Side-chain swaps in an antibody Fv designed against Hfq

The target is Hfq, a bacterial RNA chaperone, here from an Acidobacteriota bacterium. The site under study spans its N-terminal helix, neighboring strands and the loop that follows the last strand. All structures and outcomes are computed rather than measured, with binding judged from predicted interfaces.

The target sequence is: MSDEQDLQNAYLNRLRREGQRVAVWLVSGKRLVGRVKGHDRFTVLLDLGGSEQLIFKHAMAAISPYREREAPSASV

The starting antibody Fv is: VH: DVQLKQSGPGLVQPSQSLSITCTVSGFSLALSGVHWVRQSPGKGLEWLGVIAMFDSTVYNAAFISRLTISKDNSKSQVFFKMNSLQANDTGIYYCGRNDEYGQIDYWGQGTSVTVSS VL: DIQMTQTTSSLSASLGDRVTISCRASQDIDDYLNWYQQKPDGTVKLLIYYASRLESGVPSRFSGSGSGTDYSLTISNLEQEDIATYFCQQTDRFPFTFGGGTKLEIK

Structure prediction before any mutation:
């Protein structure tokens, strides 16, 4: 197992453990928002809040924290 | 000590290819994506694409037919190749490290590219 | 694609002034808005990310605000080193796009 895979696994495990919503950008241009529920060598499982989606890592362009949009503070 | 150092040519003939190597230090390409951005007099700053930590790439549709981004994690190098350059491709080309919200938190020094007519 | 507009392309101000640079997105970008400073020598530096978060090492006289489609960068107590061009960028969706820039000069 490469040091790179260990680092990536630690990162994904931290996201899963923290339960923070993330935005996942797919190479197709779609954005998914959910929580990391699990992962293996090839995939990440996202919980989308009523469904789950298994995503191949090679289809992921980016993953980042997602801040929930509150009731509109922009009404000011 | 995050650094992105760029190499590559300054003068390119029309229809030829541009190759730039971005050598990174102070972070791992296995944990961070790298973006490419150019700045031209006619179009300002343009995002060209990104190579992700999992090796997938996303290209700006305007460049996808002639742009290839690749990397070698063990050498800490990201490779940018763009074919069929024309005069309006003249500009400064940057690589930059992706961070949590898609921002580029560290930029390379830029590679000035002139496409002579 | 999301168009980012900085209507002011050039701005002159005095040392010590407070300046505000505006950026508008063609649609809601959910605070995925970043600000960059480009010095005359071409070096680029991140100032603000996610609309209002100050990047480490950036002076606190820089601040960001806004939401939805309308965002601003504020520089208080303007200093000589702030002579630069300032760009906004959205990262809500691909392709990421930049504003046209606002060049700041000190009179």

Residues are numbered sequentially along each chain, not by an antibody convention. In the starting model, heavy-chain CDR-H1 and CDR-H2 lie against the target's helix around Q8, with CDR-H2 extending to target M60 and A61. CDR-H3 meets target S64 and P65, while the light chain faces target W25, R31, R67 and R69.

The first trial makes the swap light-chain D31Q, and the modeled complex suggests that it loosens binding relative to the starting design. This CDR-L1 aspartate forms a salt bridge with target R67, whereas the glutamine variant cannot be placed on the target with confidence. Glutamine can make hydrogen bonds but has no charge, so the lost attraction to an arginine-rich loop is a likely cause. The swap is dropped.

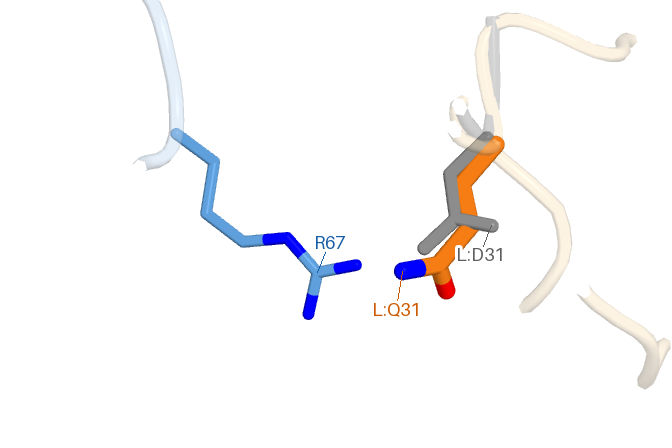
Light-chain D31Q is laid onto the earlier design's pose near target R67, with the old side chain gray, the new one orange and target residues blue. Each close-up shows one of several predicted models, with close polar atoms joined by dashes; some don't hold up in repeat predictions, and the text doesn't count them.

Heavy-chain S56W is predicted to destabilize the complex. The CDR-H2 serine makes a hydrogen bond to the backbone of target M60, and with tryptophan no reliable pose emerges. A large ring probably cannot occupy a spot where a small hydroxyl approaches the target's main chain. Serine stays.

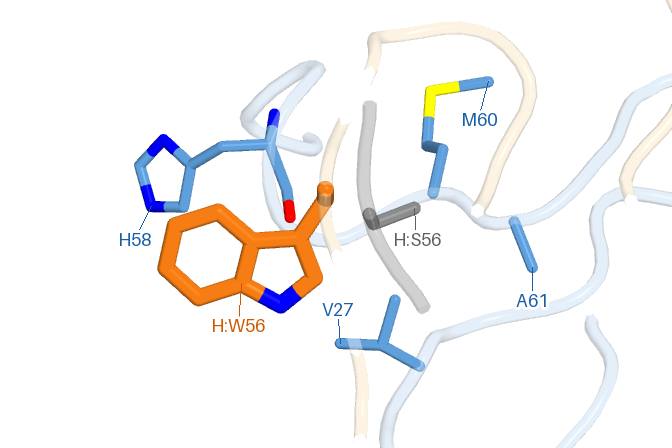
Heavy-chain S56W is shown with target V27, H58, M60 and A61.

Following heavy-chain A52S, predicted binding is enhanced. The CDR-H2 alanine rests against target A61, and serine keeps that contact while adding a hydrogen bond to the backbone of target M60. The hydroxyl appears to supply a polar partner at little cost in space. Elsewhere, light-chain D31 gains a salt bridge with target R69, and light-chain Y32 settles against target W25. This variant becomes the best design so far.

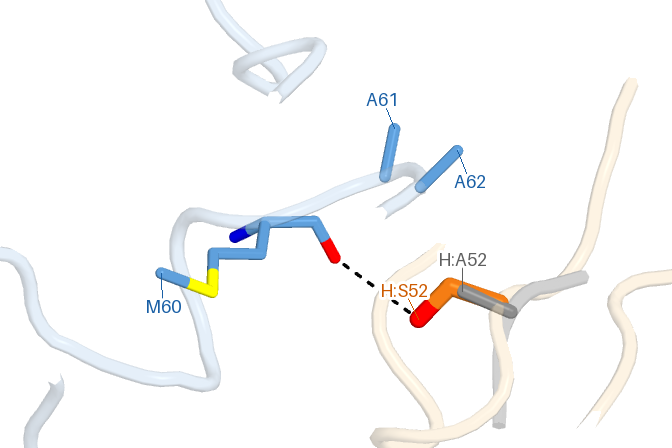
Heavy-chain A52S is shown with target M60, A61 and A62.

For heavy-chain F54E together with light-chain D30W, the computed verdict is a large loss. In the best design so far, the CDR-H2 phenylalanine lies against target Q8, K57 and M60, and the CDR-L1 aspartate pairs with target R31. The variant has no trustworthy pose. One swap puts a charge in place of a packing ring and the other removes a salt bridge, so either could be responsible. Neither is kept.

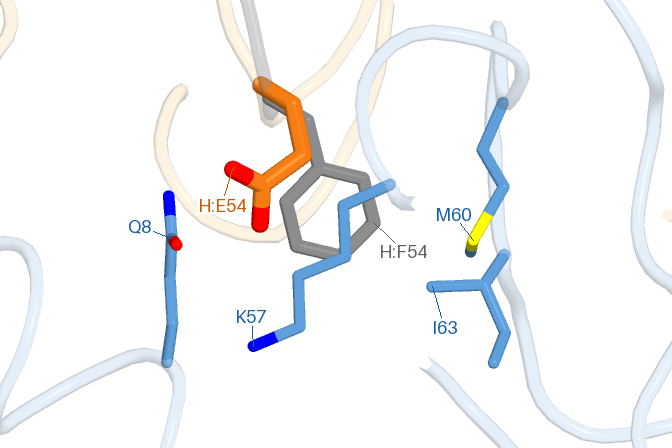
Heavy-chain F54E is shown with target Q8, K57, M60 and I63.

Modeling suggests that heavy-chain F54V with heavy-chain T57I loosens binding sharply. The phenylalanine's contacts are again at stake, while its CDR-H2 neighbor T57 only grazes target V27. No dependable complex is obtained. Valine is hydrophobic but may be too short to bridge the target's helix and M60, although an effect of the isoleucine cannot be excluded. Both are discarded.

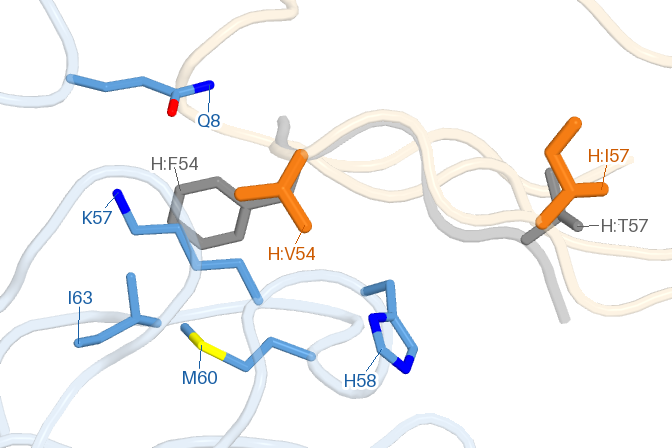
Heavy-chain F54V and T57I are shown with target Q8, K57, H58, M60 and I63.

The combination of heavy-chain S52R, F54L and S56V is expected to destabilize the complex. Both serines bond to the backbone of target M60, with S56 also touching target H58, and the variant's placement is uncertain. Arginine is much longer than serine, valine has no hydroxyl, and leucine lacks phenylalanine's flat face. Any of these could disturb CDR-H2, and none is carried forward.

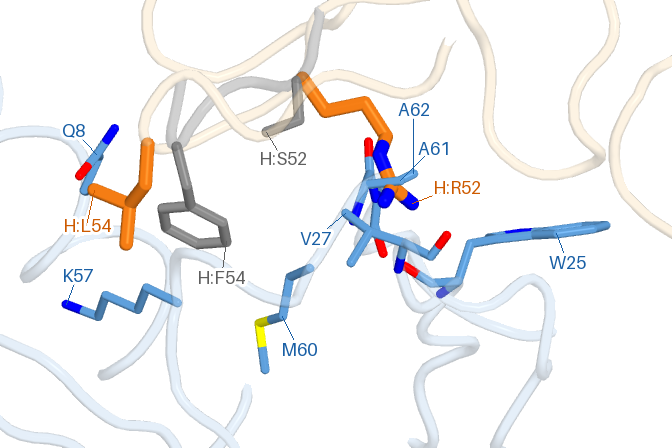
Heavy-chain F54L and S52R are laid onto the earlier design's pose, with target Q8, W25, V27, K57, M60, A61 and A62.

After heavy-chain M53T, predicted binding is greatly reduced. This CDR-H2 methionine lies along target Q8 and bonds to it through its own backbone, while threonine yields no convincing pose. Threonine has the same backbone atoms, so the side chain is the likely cause: a short, branched, polar group may lose the packing or bend the loop out of position. Methionine is retained.

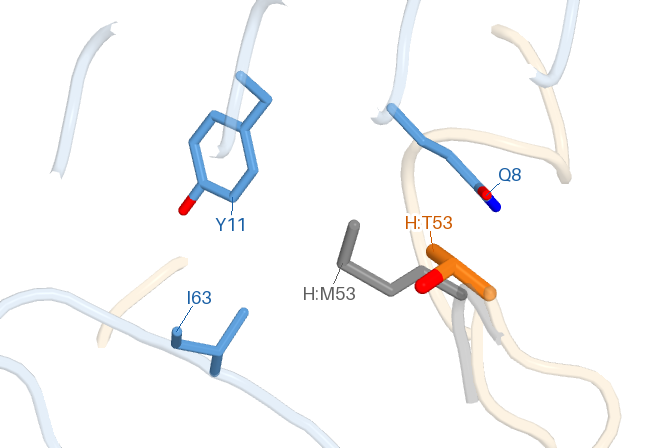
Heavy-chain M53T is shown with target Q8, Y11 and I63.

The prediction for heavy-chain S52H with heavy-chain N98Y is a loss. The serine sits against target M60 and A61, and the CDR-H3 asparagine just brushes target A62. The model cannot settle on a pose for the pair. Both swaps introduce rings beside the same stretch of the target, so crowding is plausible, but their effects cannot be separated. Both are set aside.

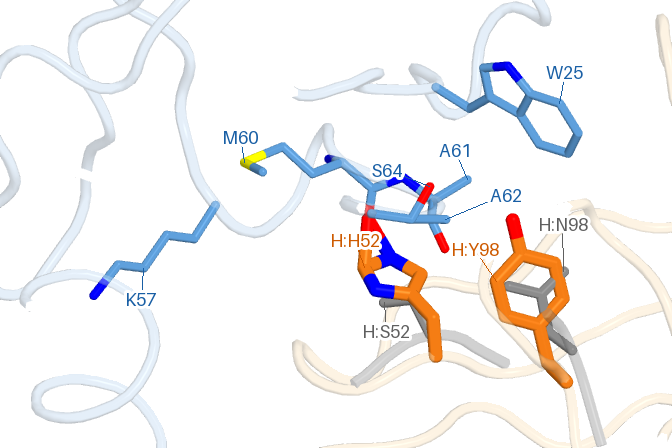
Heavy-chain S52H and N98Y are shown with target W25, K57, M60, A61, A62 and S64.

Heavy-chain L31K and S52G, combined with light-chain R93N, loosen binding in the model. The CDR-H1 leucine nestles against target L7 and Q8, whereas the CDR-L3 arginine by now has no consistent partner. The new pose is unreliable. Lysine brings a charge to a partly hydrophobic helix face, and glycine gives up the serine's hydrogen bond, which makes these the more obvious suspects, though neither is isolated. All three are dropped.

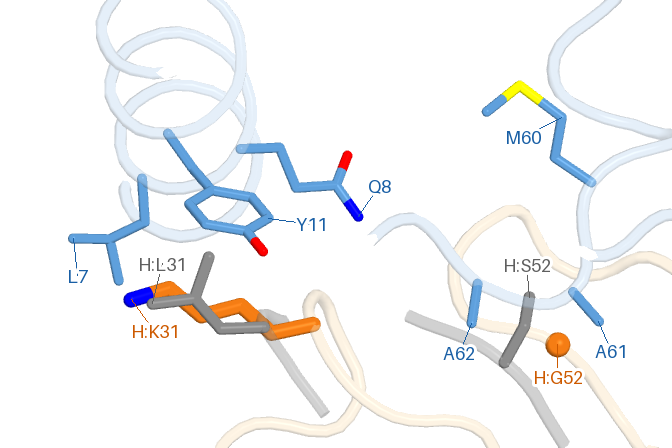
Heavy-chain L31K and S52G are shown with target L7, Q8, Y11, M60, A61 and A62.

Heavy-chain S56F is predicted to destabilize the complex severely. The serine's contact with target H58 and its bond to the M60 backbone give way to an ill-defined interface. Together with the tryptophan result, this suggests that the position needs a small polar side chain and has little room for an aromatic one. Serine again stays.

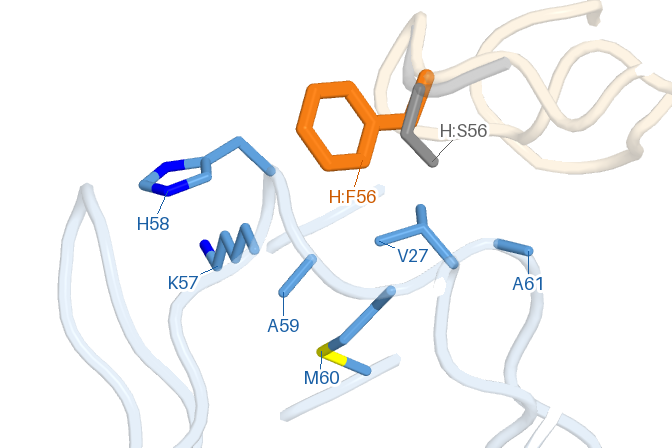
Heavy-chain S56F is shown with target V27, K57, H58, A59, M60 and A61.

With heavy-chain V58D, computed binding is reduced. The CDR-H2 valine makes a hydrophobic contact with target V27, and the aspartate variant finds no secure placement. Pressing a carboxylate against valine would probably cost it water without offering a partner in return. The swap is rejected.

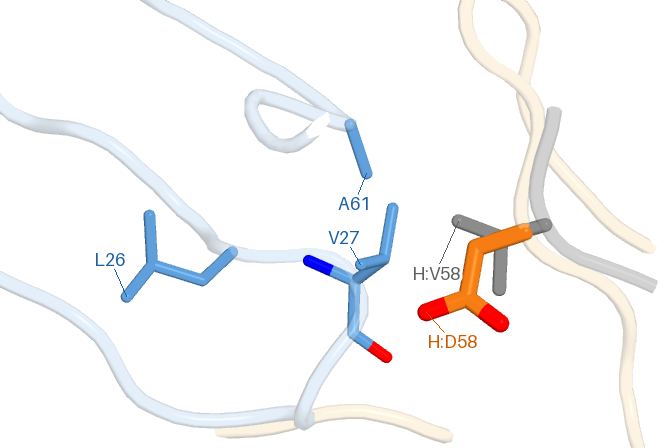
Heavy-chain V58D is shown with target L26, V27 and A61.

For light-chain Y32F with light-chain F94L, the prediction is a large gain. In CDR-L1, tyrosine lies against target W25 and R31 and makes a hydrogen bond to R31. Phenylalanine gives up that bond but keeps both packing contacts and adds target Y66. In CDR-L3, F94 touches target A61, whereas leucine meets target G29 and forms a backbone-to-backbone hydrogen bond with it.

Further contacts appear around them: heavy-chain Y101 rests on target Y66, light-chain Y50 bonds to Y66, and light-chain S52 bonds to target R69. The slightly smaller side chains may let the light chain seat more closely, though the credit cannot be divided between them. Both swaps enter the best design so far.

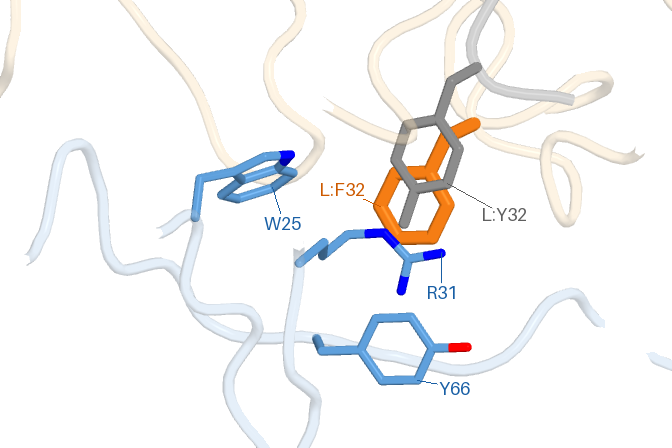
Light-chain Y32F is shown with target W25, R31 and Y66.

The modeled complex suggests that heavy-chain S52V loosens binding markedly. Where serine bonds to the target M60 backbone and touches A61, valine leaves the pose unresolved. The missing hydroxyl is unlikely to be the whole explanation, because alanine supported a defined interface in the starting design. Valine's branched bulk probably does not fit, and serine is kept.

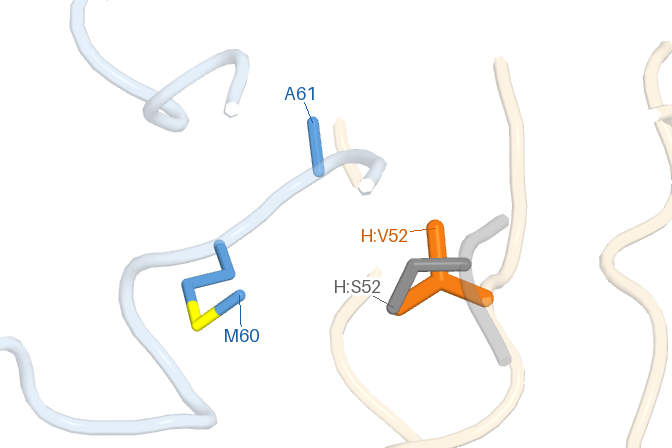
Heavy-chain S52V is shown with target M60 and A61.

Heavy-chain S52G and S56R, together with light-chain T91I, are expected to destabilize the complex greatly. The two serines hold the target M60 backbone, and the CDR-L3 threonine makes a backbone hydrogen bond to target W25. No credible arrangement emerges for the variant. Losing both hydroxyls is a reasonable explanation, but the isoleucine may also contribute. None is adopted.

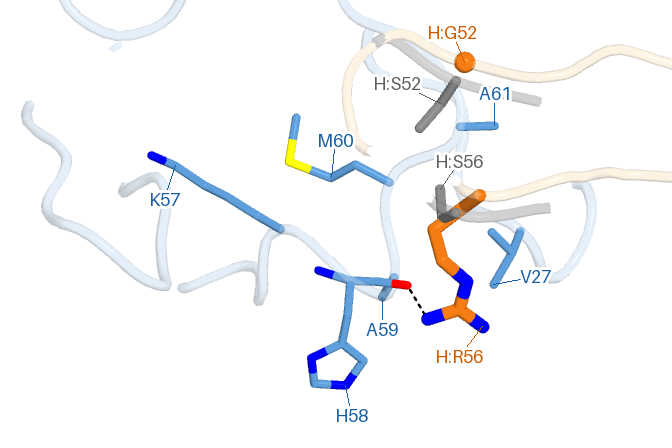
Heavy-chain S56R and S52G are shown with target V27, K57, H58, A59, M60 and A61.

Following heavy-chain L31H and N98L, predicted binding is much reduced. L31 now lies against target L7, Q8 and Y11, while N98 only skims target A62 and S64. The variant's position on the target is poorly determined. Histidine, like lysine earlier, is more polar than leucine and may suit this helix face less well, but position 98 changes too, so the cause stays open. Both swaps are dropped.

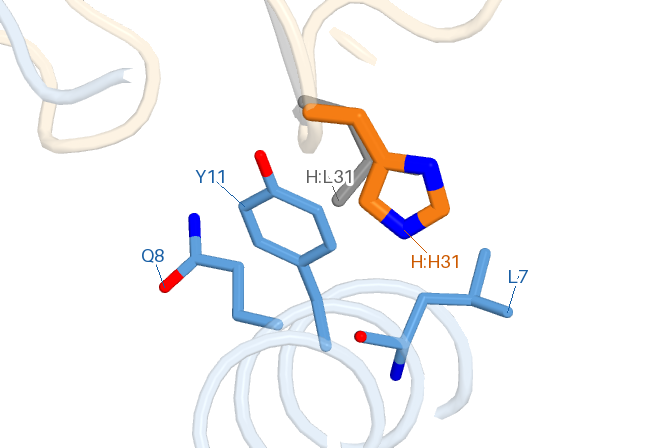
Heavy-chain L31H is shown with target L7, Q8 and Y11.

The computed outcome for heavy-chain G102M is a large gain. The CDR-H3 glycine hardly reaches target W25, whereas methionine lies against both W25 and A62. Its flexible, nonpolar side chain appears to fill space that glycine leaves empty, and heavy-chain E100 also gains packing on target S64 and P65. The improvement comes despite the loss of three hydrogen bonds, from light-chain S52, T91 and L94 to target R69, W25 and G29, respectively. The swap joins the best design so far.

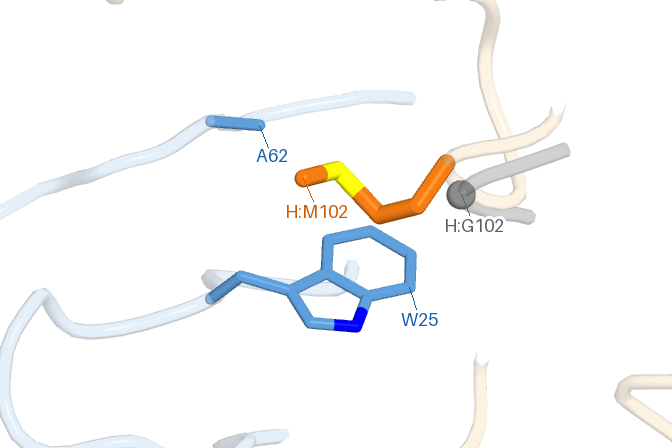
Heavy-chain G102M is shown with target W25 and A62.

Heavy-chain E100D with light-chain R93E and F96A tightens binding in the model. In CDR-H3, aspartate keeps glutamate's backbone hydrogen bond to target S64 and its packing on S64 and P65, but loses a salt bridge with target R67. In CDR-L3, R93 has no lasting contact, while its glutamate replacement pairs with target K30, a charge reversal that suits this basic patch. Neither residue at light-chain position 96 contacts the target steadily, so direct contacts do not explain its role.

Light-chain T91 and L94 also recover their backbone bonds and light-chain Y50 gains packing on target Y66, while light-chain R53 loses its packing on target R67. The new salt bridge may help, but no swap is tested alone. All three are carried forward.

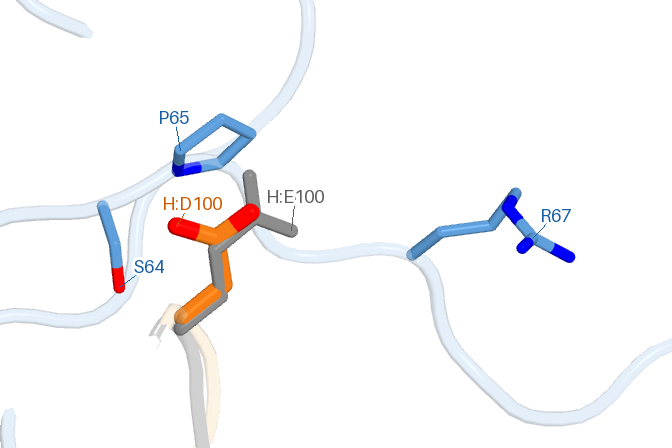
Heavy-chain E100D is shown with target S64, P65 and R67.

This variant is the best design overall, with a confidently modeled interface and predicted binding far better than at the start. It carries heavy-chain A52S, E100D and G102M, and light-chain Y32F, R93E, F94L and F96A.

Its sequence is: VH: DVQLKQSGPGLVQPSQSLSITCTVSGFSLALSGVHWVRQSPGKGLEWLGVISMFDSTVYNAAFISRLTISKDNSKSQVFFKMNSLQANDTGIYYCGRNDDYMQIDYWGQGTSVTVSS VL: DIQMTQTTSSLSASLGDRVTISCRASQDIDDFLNWYQQKPDGTVKLLIYYASRLESGVPSRFSGSGSGTDYSLTISNLEQEDIATYFCQQTDELPATFGGGTKLEIK

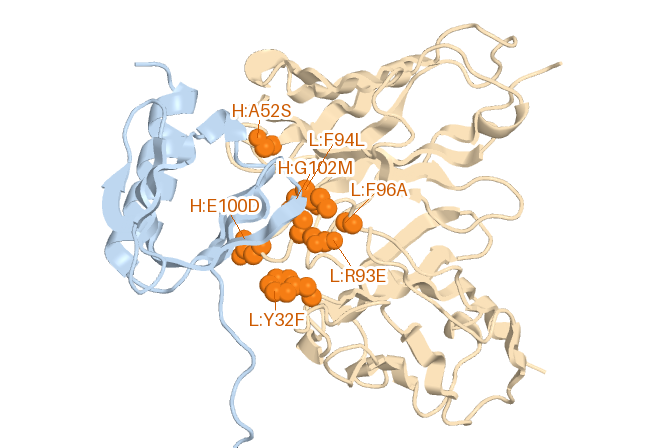
The final complex is shown with the target pale blue, the binder pale orange and the side chains that differ from the start as orange spheres.

The predictions favor a binder with small hydroxyl side chains facing the target's M60 backbone, as the serines at heavy-chain positions 52 and 56 provide. Around them they favor nonpolar packing, with heavy-chain M53 on the target's helix and V58 on target V27. Heavy-chain L31 and F54 also appear worth keeping, although they are only ever changed alongside other residues. The surface formed by target W25, A62 and Y66 seems to reward hydrophobic cover, most clearly from methionine at heavy-chain position 102. Phenylalanine at light-chain position 32 and leucine at 94, beside target G29, are favored as a pair.

Toward target K30, R31 and R69, the models favor acidic side chains, found at light-chain positions 30, 31, 92 and 93, though only position 31 is tested alone. They disfavor branched or bulky residues at heavy-chain position 52, aromatic rings at 56, threonine at 53, a negative charge against target V27, and removal of the charge at light-chain position 31.